# Designing a minibinder against the thioesterase YigI

Our target was YigI, a medium/long-chain acyl-CoA thioesterase from Bacillaceae. The site combined a methionine-bearing helix end, neighboring strands and nearby loops.

The target sequence: MQEELHKLLDEVLKTADEEEVISIRQLLNGVKRKQNNLNESIIGGIFAMDKSTVDGNFTISIPITEVTHNSLKIVHGGVTATLVDTAMGTLANMMLPEGYGAVTTNLTVHYVSPGVGEELFASASIVHKGTKTMVVEGKVTNSSGKLVAHSTGSFFIFEKK

The starting binder, 63 residues long: SFEERFWKAAAEFAERFSKAKTEEEFQELRRDLVASFKKNGFAPKNAEMLARQHRKLFDQAQQ

Here is the predicted structure of the unmutated complex.
């Protein structure tokens, strides 16, 4: 298994351009982020998601890189959605006591400007917290503070067994 | 509320962590954070998440 992986990497690197080499490095570092417990998932790691809780505000940032781009060299709409869903879902789970979790049941994302710049920041806030459901609001801004997307999500609260 | 208690605790620890100068001080605060979250009924993974954020800040301040 590991020998096949080394061979695959050699084959890719044989023809890779500079941007592809940089992207491979980001992907491998993303796995290391999960191994080092900096991220809880591979997808969080490969996007280098960085969580922050400042002054009661929860945010997650990602760098804008070739890994995040669509064919137009702007952040792929699916990446923006993944970022804001992760921010809202993490906040939803943070606001539950031990033994409970929350999963996304609905996600709506309104894209209002292209994801360009150096970073995207997703922020989240609780709109409603019931016994079985939460409604959470999310926003994505870029490094210049421009709104890239606005989101709402609903979450189902469950007891872990 | 649970949310108000959570953010109050997070802010209080953020101030304490910002003053840590040594690894020993950091580790003591980490243990206090974990114990505080357990006492308040906050999920342990959230204490771990906050500790990782403060670890990153602490390591950056040492550079």

Every structure and binding effect here came from computation, not experiment.

## Trial 1: R52K

We began in the binder's third helix, where Arg52 lay against target Asn37 and hydrogen-bonded to its backbone. When R52K was introduced, predicted binding held about steady. Lysine only grazed Asn37, but binder Glu48 gained a hydrogen bond to target Asn39, perhaps compensating. The starting sequence remained the best design so far.

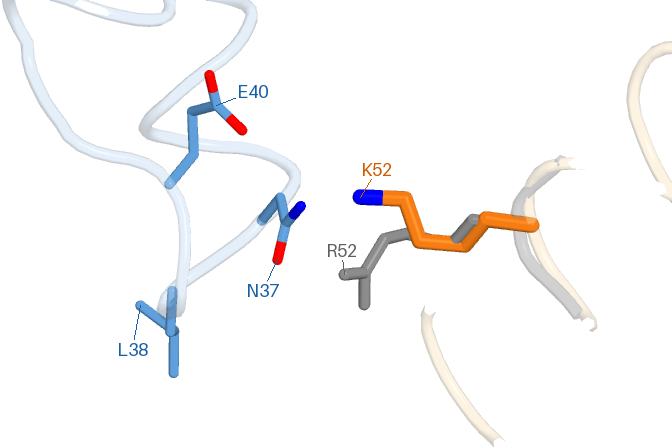
R52K near target Asn37, Leu38 and Glu40, with the old side chain gray, the new one orange and target residues blue. Each close-up shows one of several predicted models, with close polar atoms joined by dashes; only those that persist from model to model count as bonds in the text.

## Trial 2: F2L

In the binder's first helix, Phe2 rested on target Met95, Leu96 and Pro97. The F2L change hurt predicted binding badly and was dropped. The variant could not be placed reliably, so I can only infer that leucine covered this hydrophobic patch less well than the broad ring.

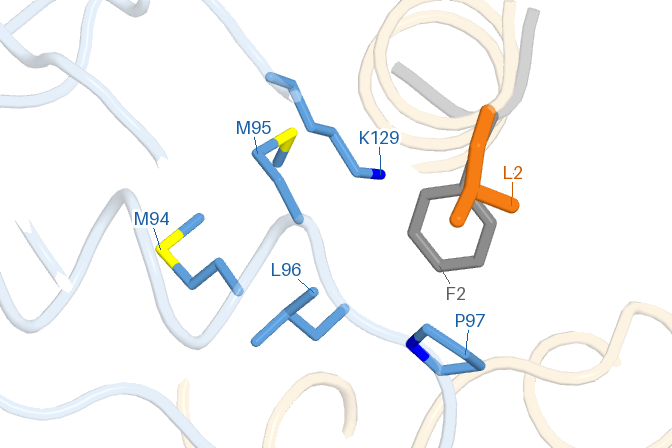
F2L laid onto the earlier pose, near target Met95, Leu96 and Pro97.

## Trial 3: F2V+F42Y

This pair replaced the same ring along with binder Phe42, a loop residue that brushed target Glu98. Carrying F2V+F42Y, the binder was predicted to be far weaker than the best design so far. Again, no trustworthy pose emerged. Losing Phe2 may have been enough, although the tyrosine's effect was not isolated.

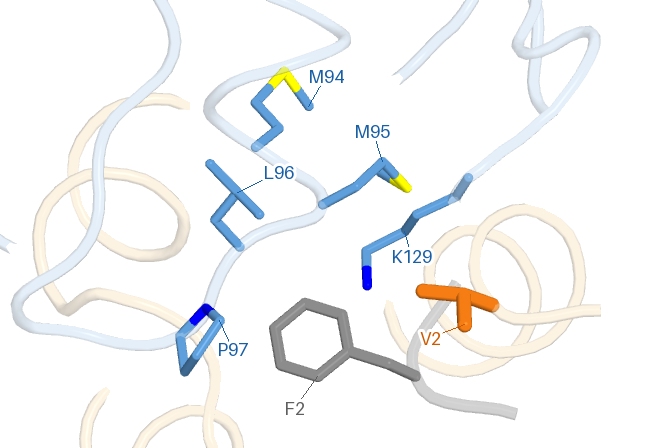
F2V beside target Met95, Leu96 and Pro97.

## Trial 4: G41I+A43Y

In that binder loop, Gly41 shared a backbone-to-backbone hydrogen bond with target Glu98, while Ala43 skimmed Leu96 and Glu98. Once G41I+A43Y was in the sequence, computed affinity was much lower.

Tyr43 reached target Leu96 and Pro97, but Ile41 held no lasting contact. The binder shifted, and despite some new contacts elsewhere, its Phe2 lost Leu96 and Pro97 and its Glu3 lost a salt bridge to target Lys129. The loop may have become too bulky to sit as before.

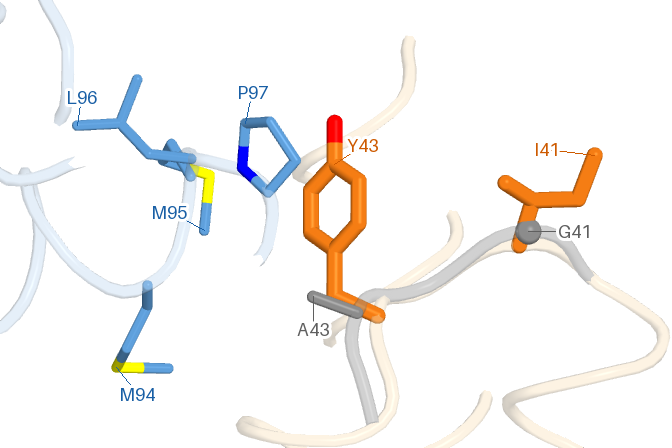
G41I+A43Y near target Met95, Leu96 and Pro97, with the old binder laid onto the new pose.

## Trial 5: Q53W

Binder Gln53, in the third helix, touched target Ser52 and hydrogen-bonded to Thr53. The prediction was that Q53W weakened binding. Tryptophan leaned on both residues without that bond, and its large ring probably suited this polar stretch of strand poorly.

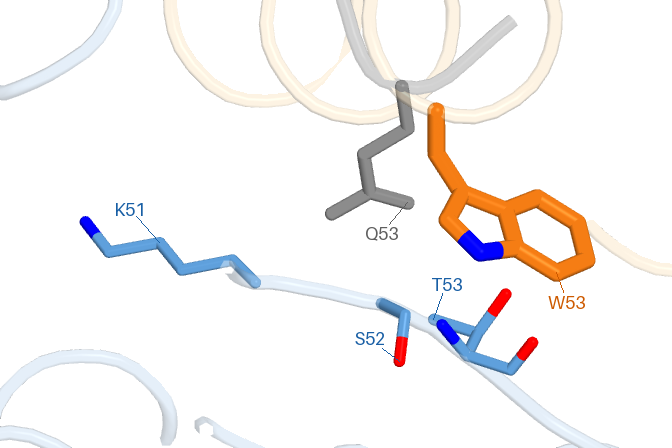
Q53W beside target Lys51, Ser52 and Thr53.

## Trial 6: Q53H

The same glutamine, beside target Ser52 and Thr53, next became histidine. When Q53H was introduced, modelled binding stayed about level. Histidine kept the Ser52 contact but also lacked the Thr53 bond, suggesting that the bond was dispensable and that tryptophan's trouble was more likely its bulk.

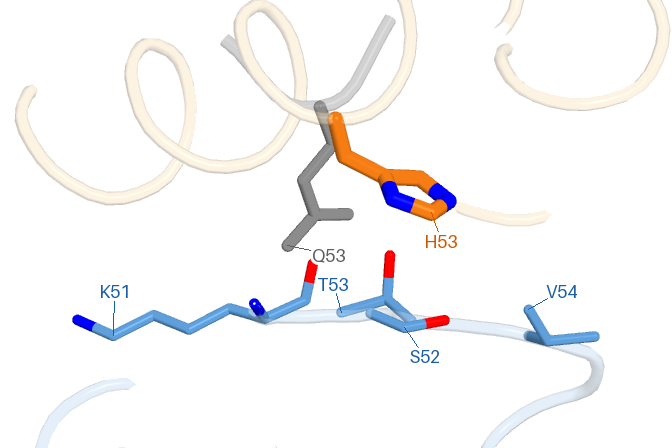
Q53H beside target Lys51, Ser52, Thr53 and Val54.

## Trial 7: K45P

Early in the third helix, binder Lys45 sat near another positive charge, target Lys160. The K45P change was roughly neutral for predicted binding and was not kept. Proline made only glancing contact with target Asn39. Either the repulsion mattered little, it seems, or proline's own costs offset the relief.

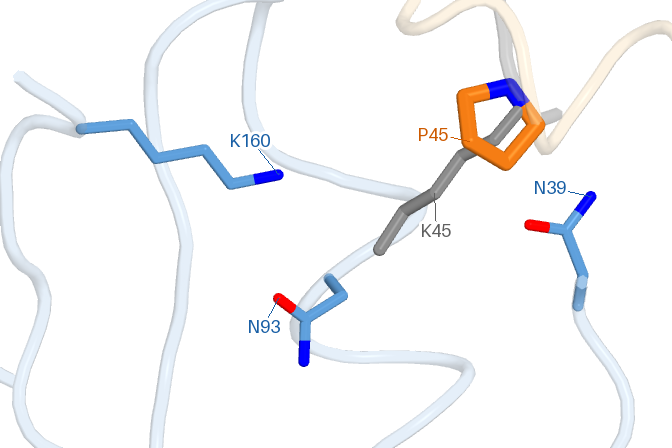
K45P near target Asn39, Asn93 and Lys160.

## Trial 8: K45L+L50W

That lysine near target Lys160 now changed together with binder Leu50, which rested on target Thr53. Carrying K45L+L50W, the binder was expected to be weaker than the best design so far, still the original.

Leu45 scarcely reached target Asn39. Trp50 kept the Thr53 contact, but binder Trp7 lost its own, and the Glu3 salt bridge broke. The two tryptophans may have competed for space.

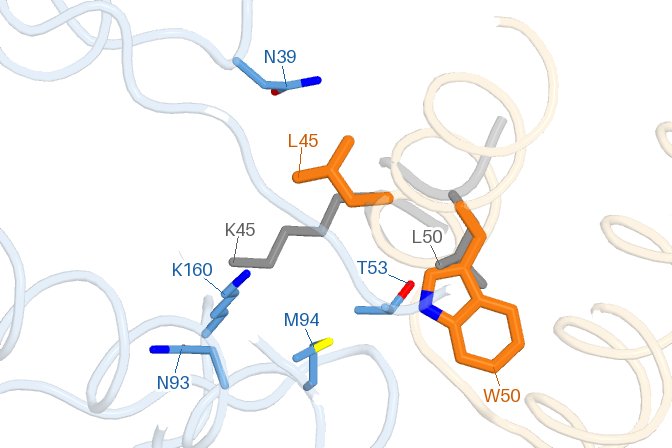
K45L+L50W with target Asn39, Thr53, Met94 and Lys160.

## Trial 9: A43Q

Back in the binder's loop, Ala43 only brushed target Leu96 and Glu98. Once A43Q was in the sequence, predicted affinity was higher, and this became the best design so far.

Glutamine hydrogen-bonded to the target backbone at Asn93, Leu96 and Tyr100 and lay against Pro97. Its amide can both donate and accept hydrogen bonds, which likely let it satisfy backbone groups that alanine's methyl could not.

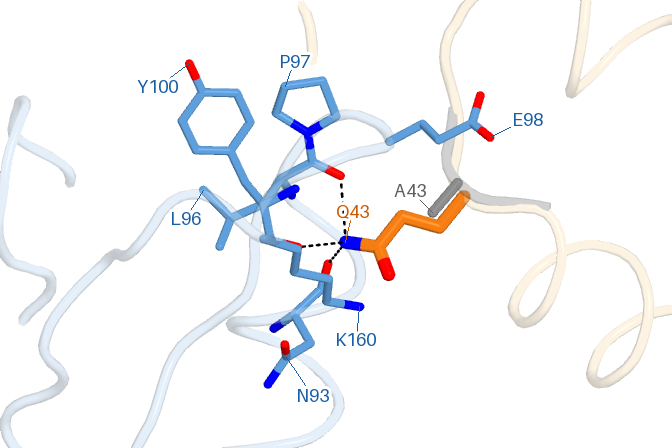
A43Q among target Asn93, Leu96, Pro97 and Tyr100.

## Trial 10: F2W

With Gln43 carried forward, binder Phe2, on target Met95, Leu96 and Pro97, received a larger ring. The F2W change hurt computed binding. Tryptophan retained all three partners and even added a hydrogen bond to the Met95 backbone, so the contacts did not explain the loss.

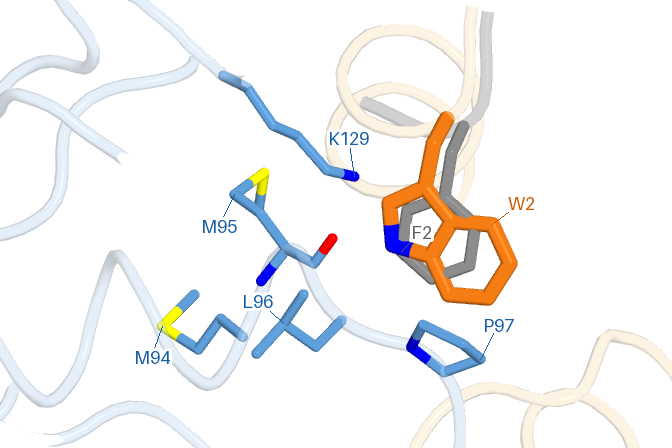
F2W beside target Met95, Leu96 and Pro97.

## Trial 11: K45F+Q53R

These mutations replaced binder Lys45, near target Lys160, and Gln53, which touched target Ser52 and bonded to Thr53. Carrying K45F+Q53R, the binder was modelled as weaker than the best design so far.

Phe45 settled on target Met94, while binder Trp7 lost that contact. Arg53 formed a salt bridge with target Asp50 and bonded to the Lys51 backbone. Disturbed packing around Met94 may have outweighed these gains, but neither mutation was tested alone.

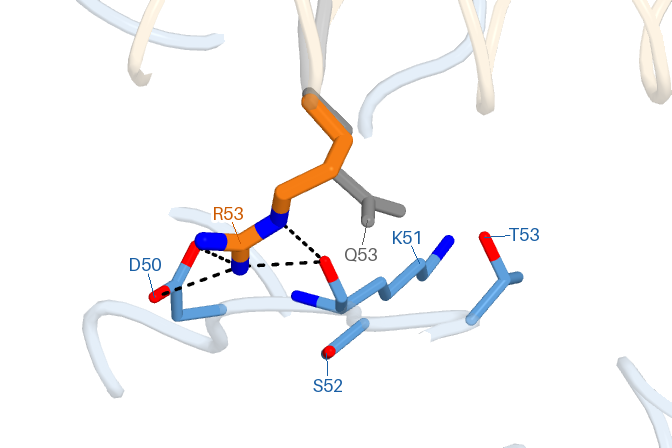
Q53R beside target Asp50, Lys51, Ser52 and Thr53.

## Trial 12: P44R+N46S

At the start of the binder's third helix, Pro44 lay against target Glu98, and Asn46 against target Met94. The calculation suggested that P44R+N46S strengthened binding, and both joined Gln43 in the best design so far.

Arg44 hydrogen-bonded to Glu98 through its own backbone, while Ser46 hardly met Met94. Proline has no backbone NH to donate, so replacing it plausibly helped, as might a positive charge near glutamate. Still, the credit belonged to the pair.

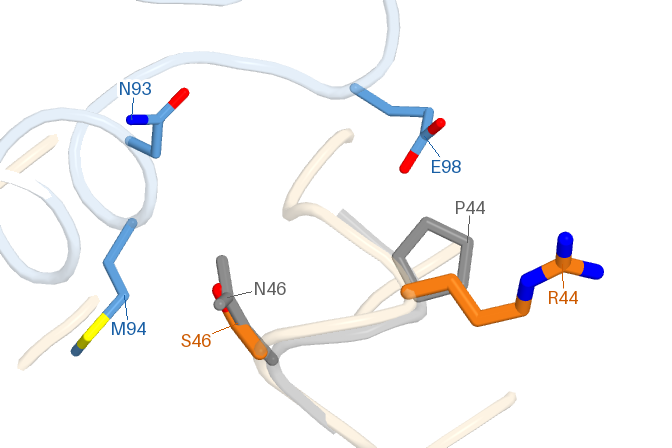
P44R+N46S near target Asn93, Met94 and Glu98.

## Trial 13: Q43L

Binder Gln43, bonded to the backbone of target Asn93, Leu96 and Tyr100, became leucine. When Q43L was introduced, predicted binding declined sharply. Leucine found no stable contact, the pose shifted, and binder Gly41 and Arg44 lost their bonds to target Glu98. Since leucine is similar in size but nonpolar, the amide had probably anchored the loop.

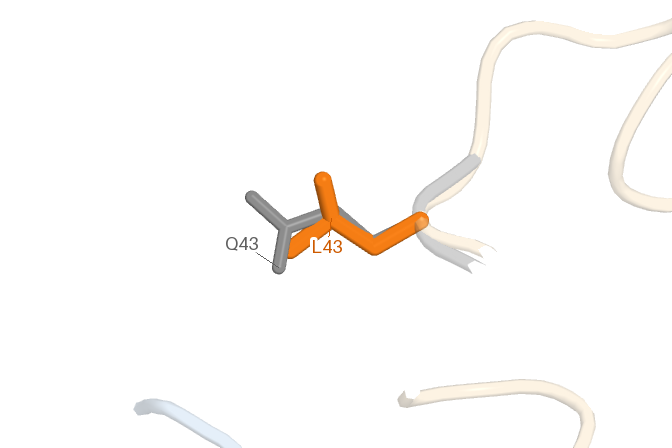
Q43L, with the old binder laid onto the new pose.

## Trial 14: F2R+W7F

In the binder's first helix, Phe2 covered target Met95 through Pro97, and Trp7 spanned target Thr53, Gly56, Phe58, Met94 and Met95. The F2R+W7F change hurt modelled binding severely.

Arg2 held only Met95, adding a hydrogen bond to its backbone. Phe7 picked up target Asn57 and Leu91 but left both methionines. Together, the mutations likely loosened the hydrophobic grip on the target's helix end.

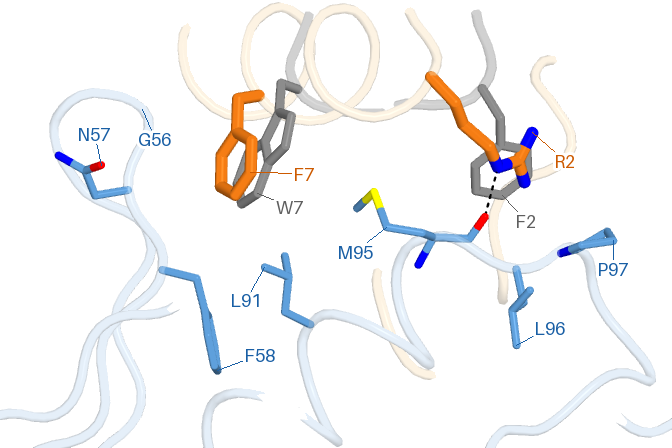
F2R+W7F with target Phe58, Leu91, Met95 and Pro97.

## Trial 15: E15G+E28Q

Binder Glu15 and Glu28, in the first and second helices, had no persistent target contact. Carrying E15G+E28Q, the binder was predicted to be little different from the best design so far, and the pair was not kept. Neither new residue engaged the target, which presumably explained the indifference.

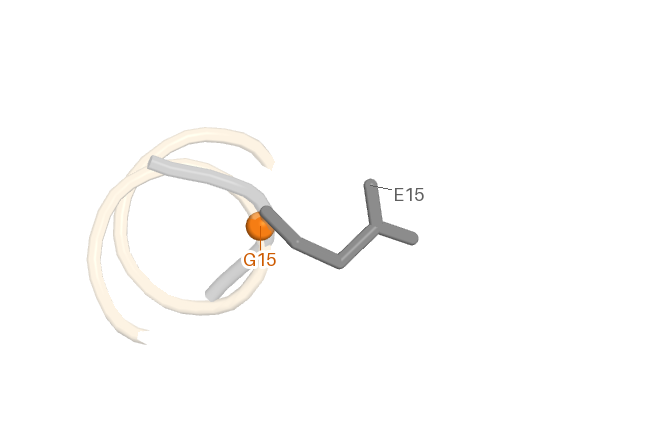
E15G, with no target residue near enough to draw.

## Trial 16: F2L+F6N

Binder Phe2 lay on target Met95 through Pro97, and Phe6, one helical turn along, on target Met94 and Met95. Once F2L+F6N was in the sequence, expected affinity was lower. Neither replacement kept a steady contact, and the binder adopted a different pose, suggesting that the rings had helped set its orientation.

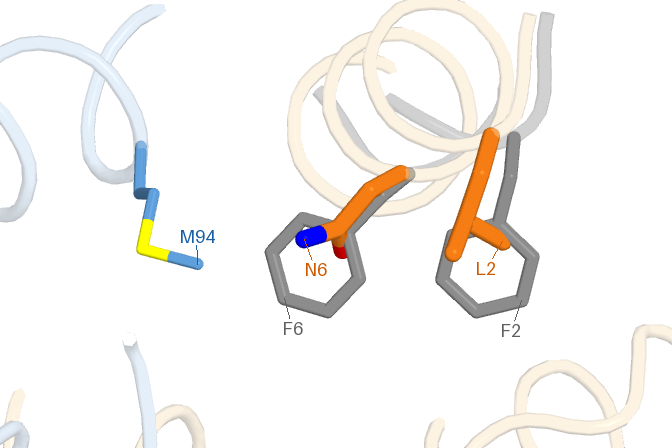
F2L+F6N near target Met94, with the old binder laid onto the new pose.

## Trial 17: F2I+R52N

Binder Phe2, on that same patch, changed alongside Arg52, which touched and hydrogen-bonded to target Asn37. The prediction was that F2I+R52N weakened binding.

Ile2 met target Met95 and Lys129 but missed Leu96 and Pro97, and Asn52 lost hold of the target. Binder Trp7 also left Met95. Since position 52 had tolerated lysine, I suspect the lost ring, though this pair could not settle that.

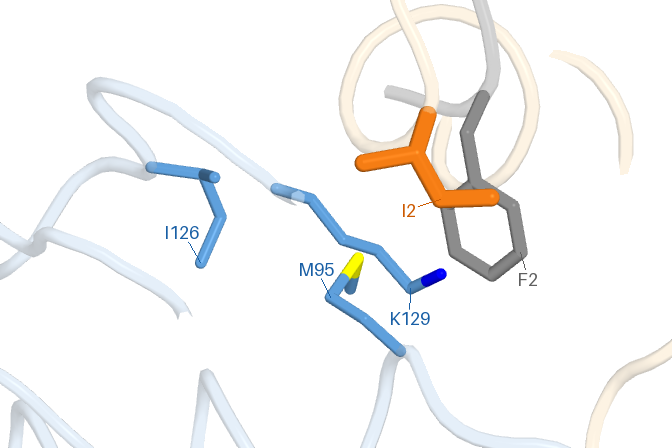
F2I near target Met95, Ile126 and Lys129, with the old binder laid onto the new pose.

## The design with A43Q+P44R+N46S

The best design overall carried A43Q+P44R+N46S. It was predicted to bind far better than the start, with a confidently modelled interface.

Its sequence: SFEERFWKAAAEFAERFSKAKTEEEFQELRRDLVASFKKNGFQRKSAEMLARQHRKLFDQAQQ

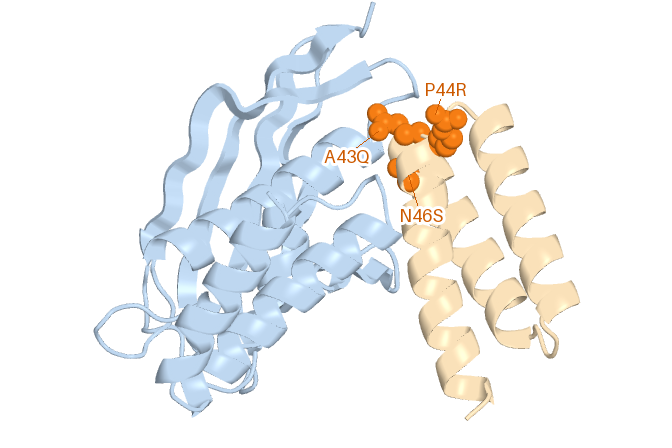
The final complex, with the target pale blue, the binder pale orange and the changed side chains as orange spheres.

So what did this target want? The predictions favored aromatic binder residues, Phe2, Phe6 and Trp7, over the target patch from Met94 to Pro97. Every variant that replaced Phe2 did worse, even with tryptophan.

In and beside the binder's loop, they favored hydrogen bonding: glutamine at 43 for the target's backbone, and the backbones of Gly41 and Arg44 for target Glu98, with Arg44 tested only alongside Ser46. Binder position 53 accepted moderately sized polar residues, glutamine or histidine. Binder Glu3 and Lys56 supplied salt bridges to target Lys129 and Asp50, though neither was varied.

The predictions argued against leucine at 43, tryptophan at 53 and, less cleanly, added bulk at 41 or 50. New contacts alone were no guarantee of better predicted binding, especially when the aromatic patch or the loop's hydrogen bonds were disturbed.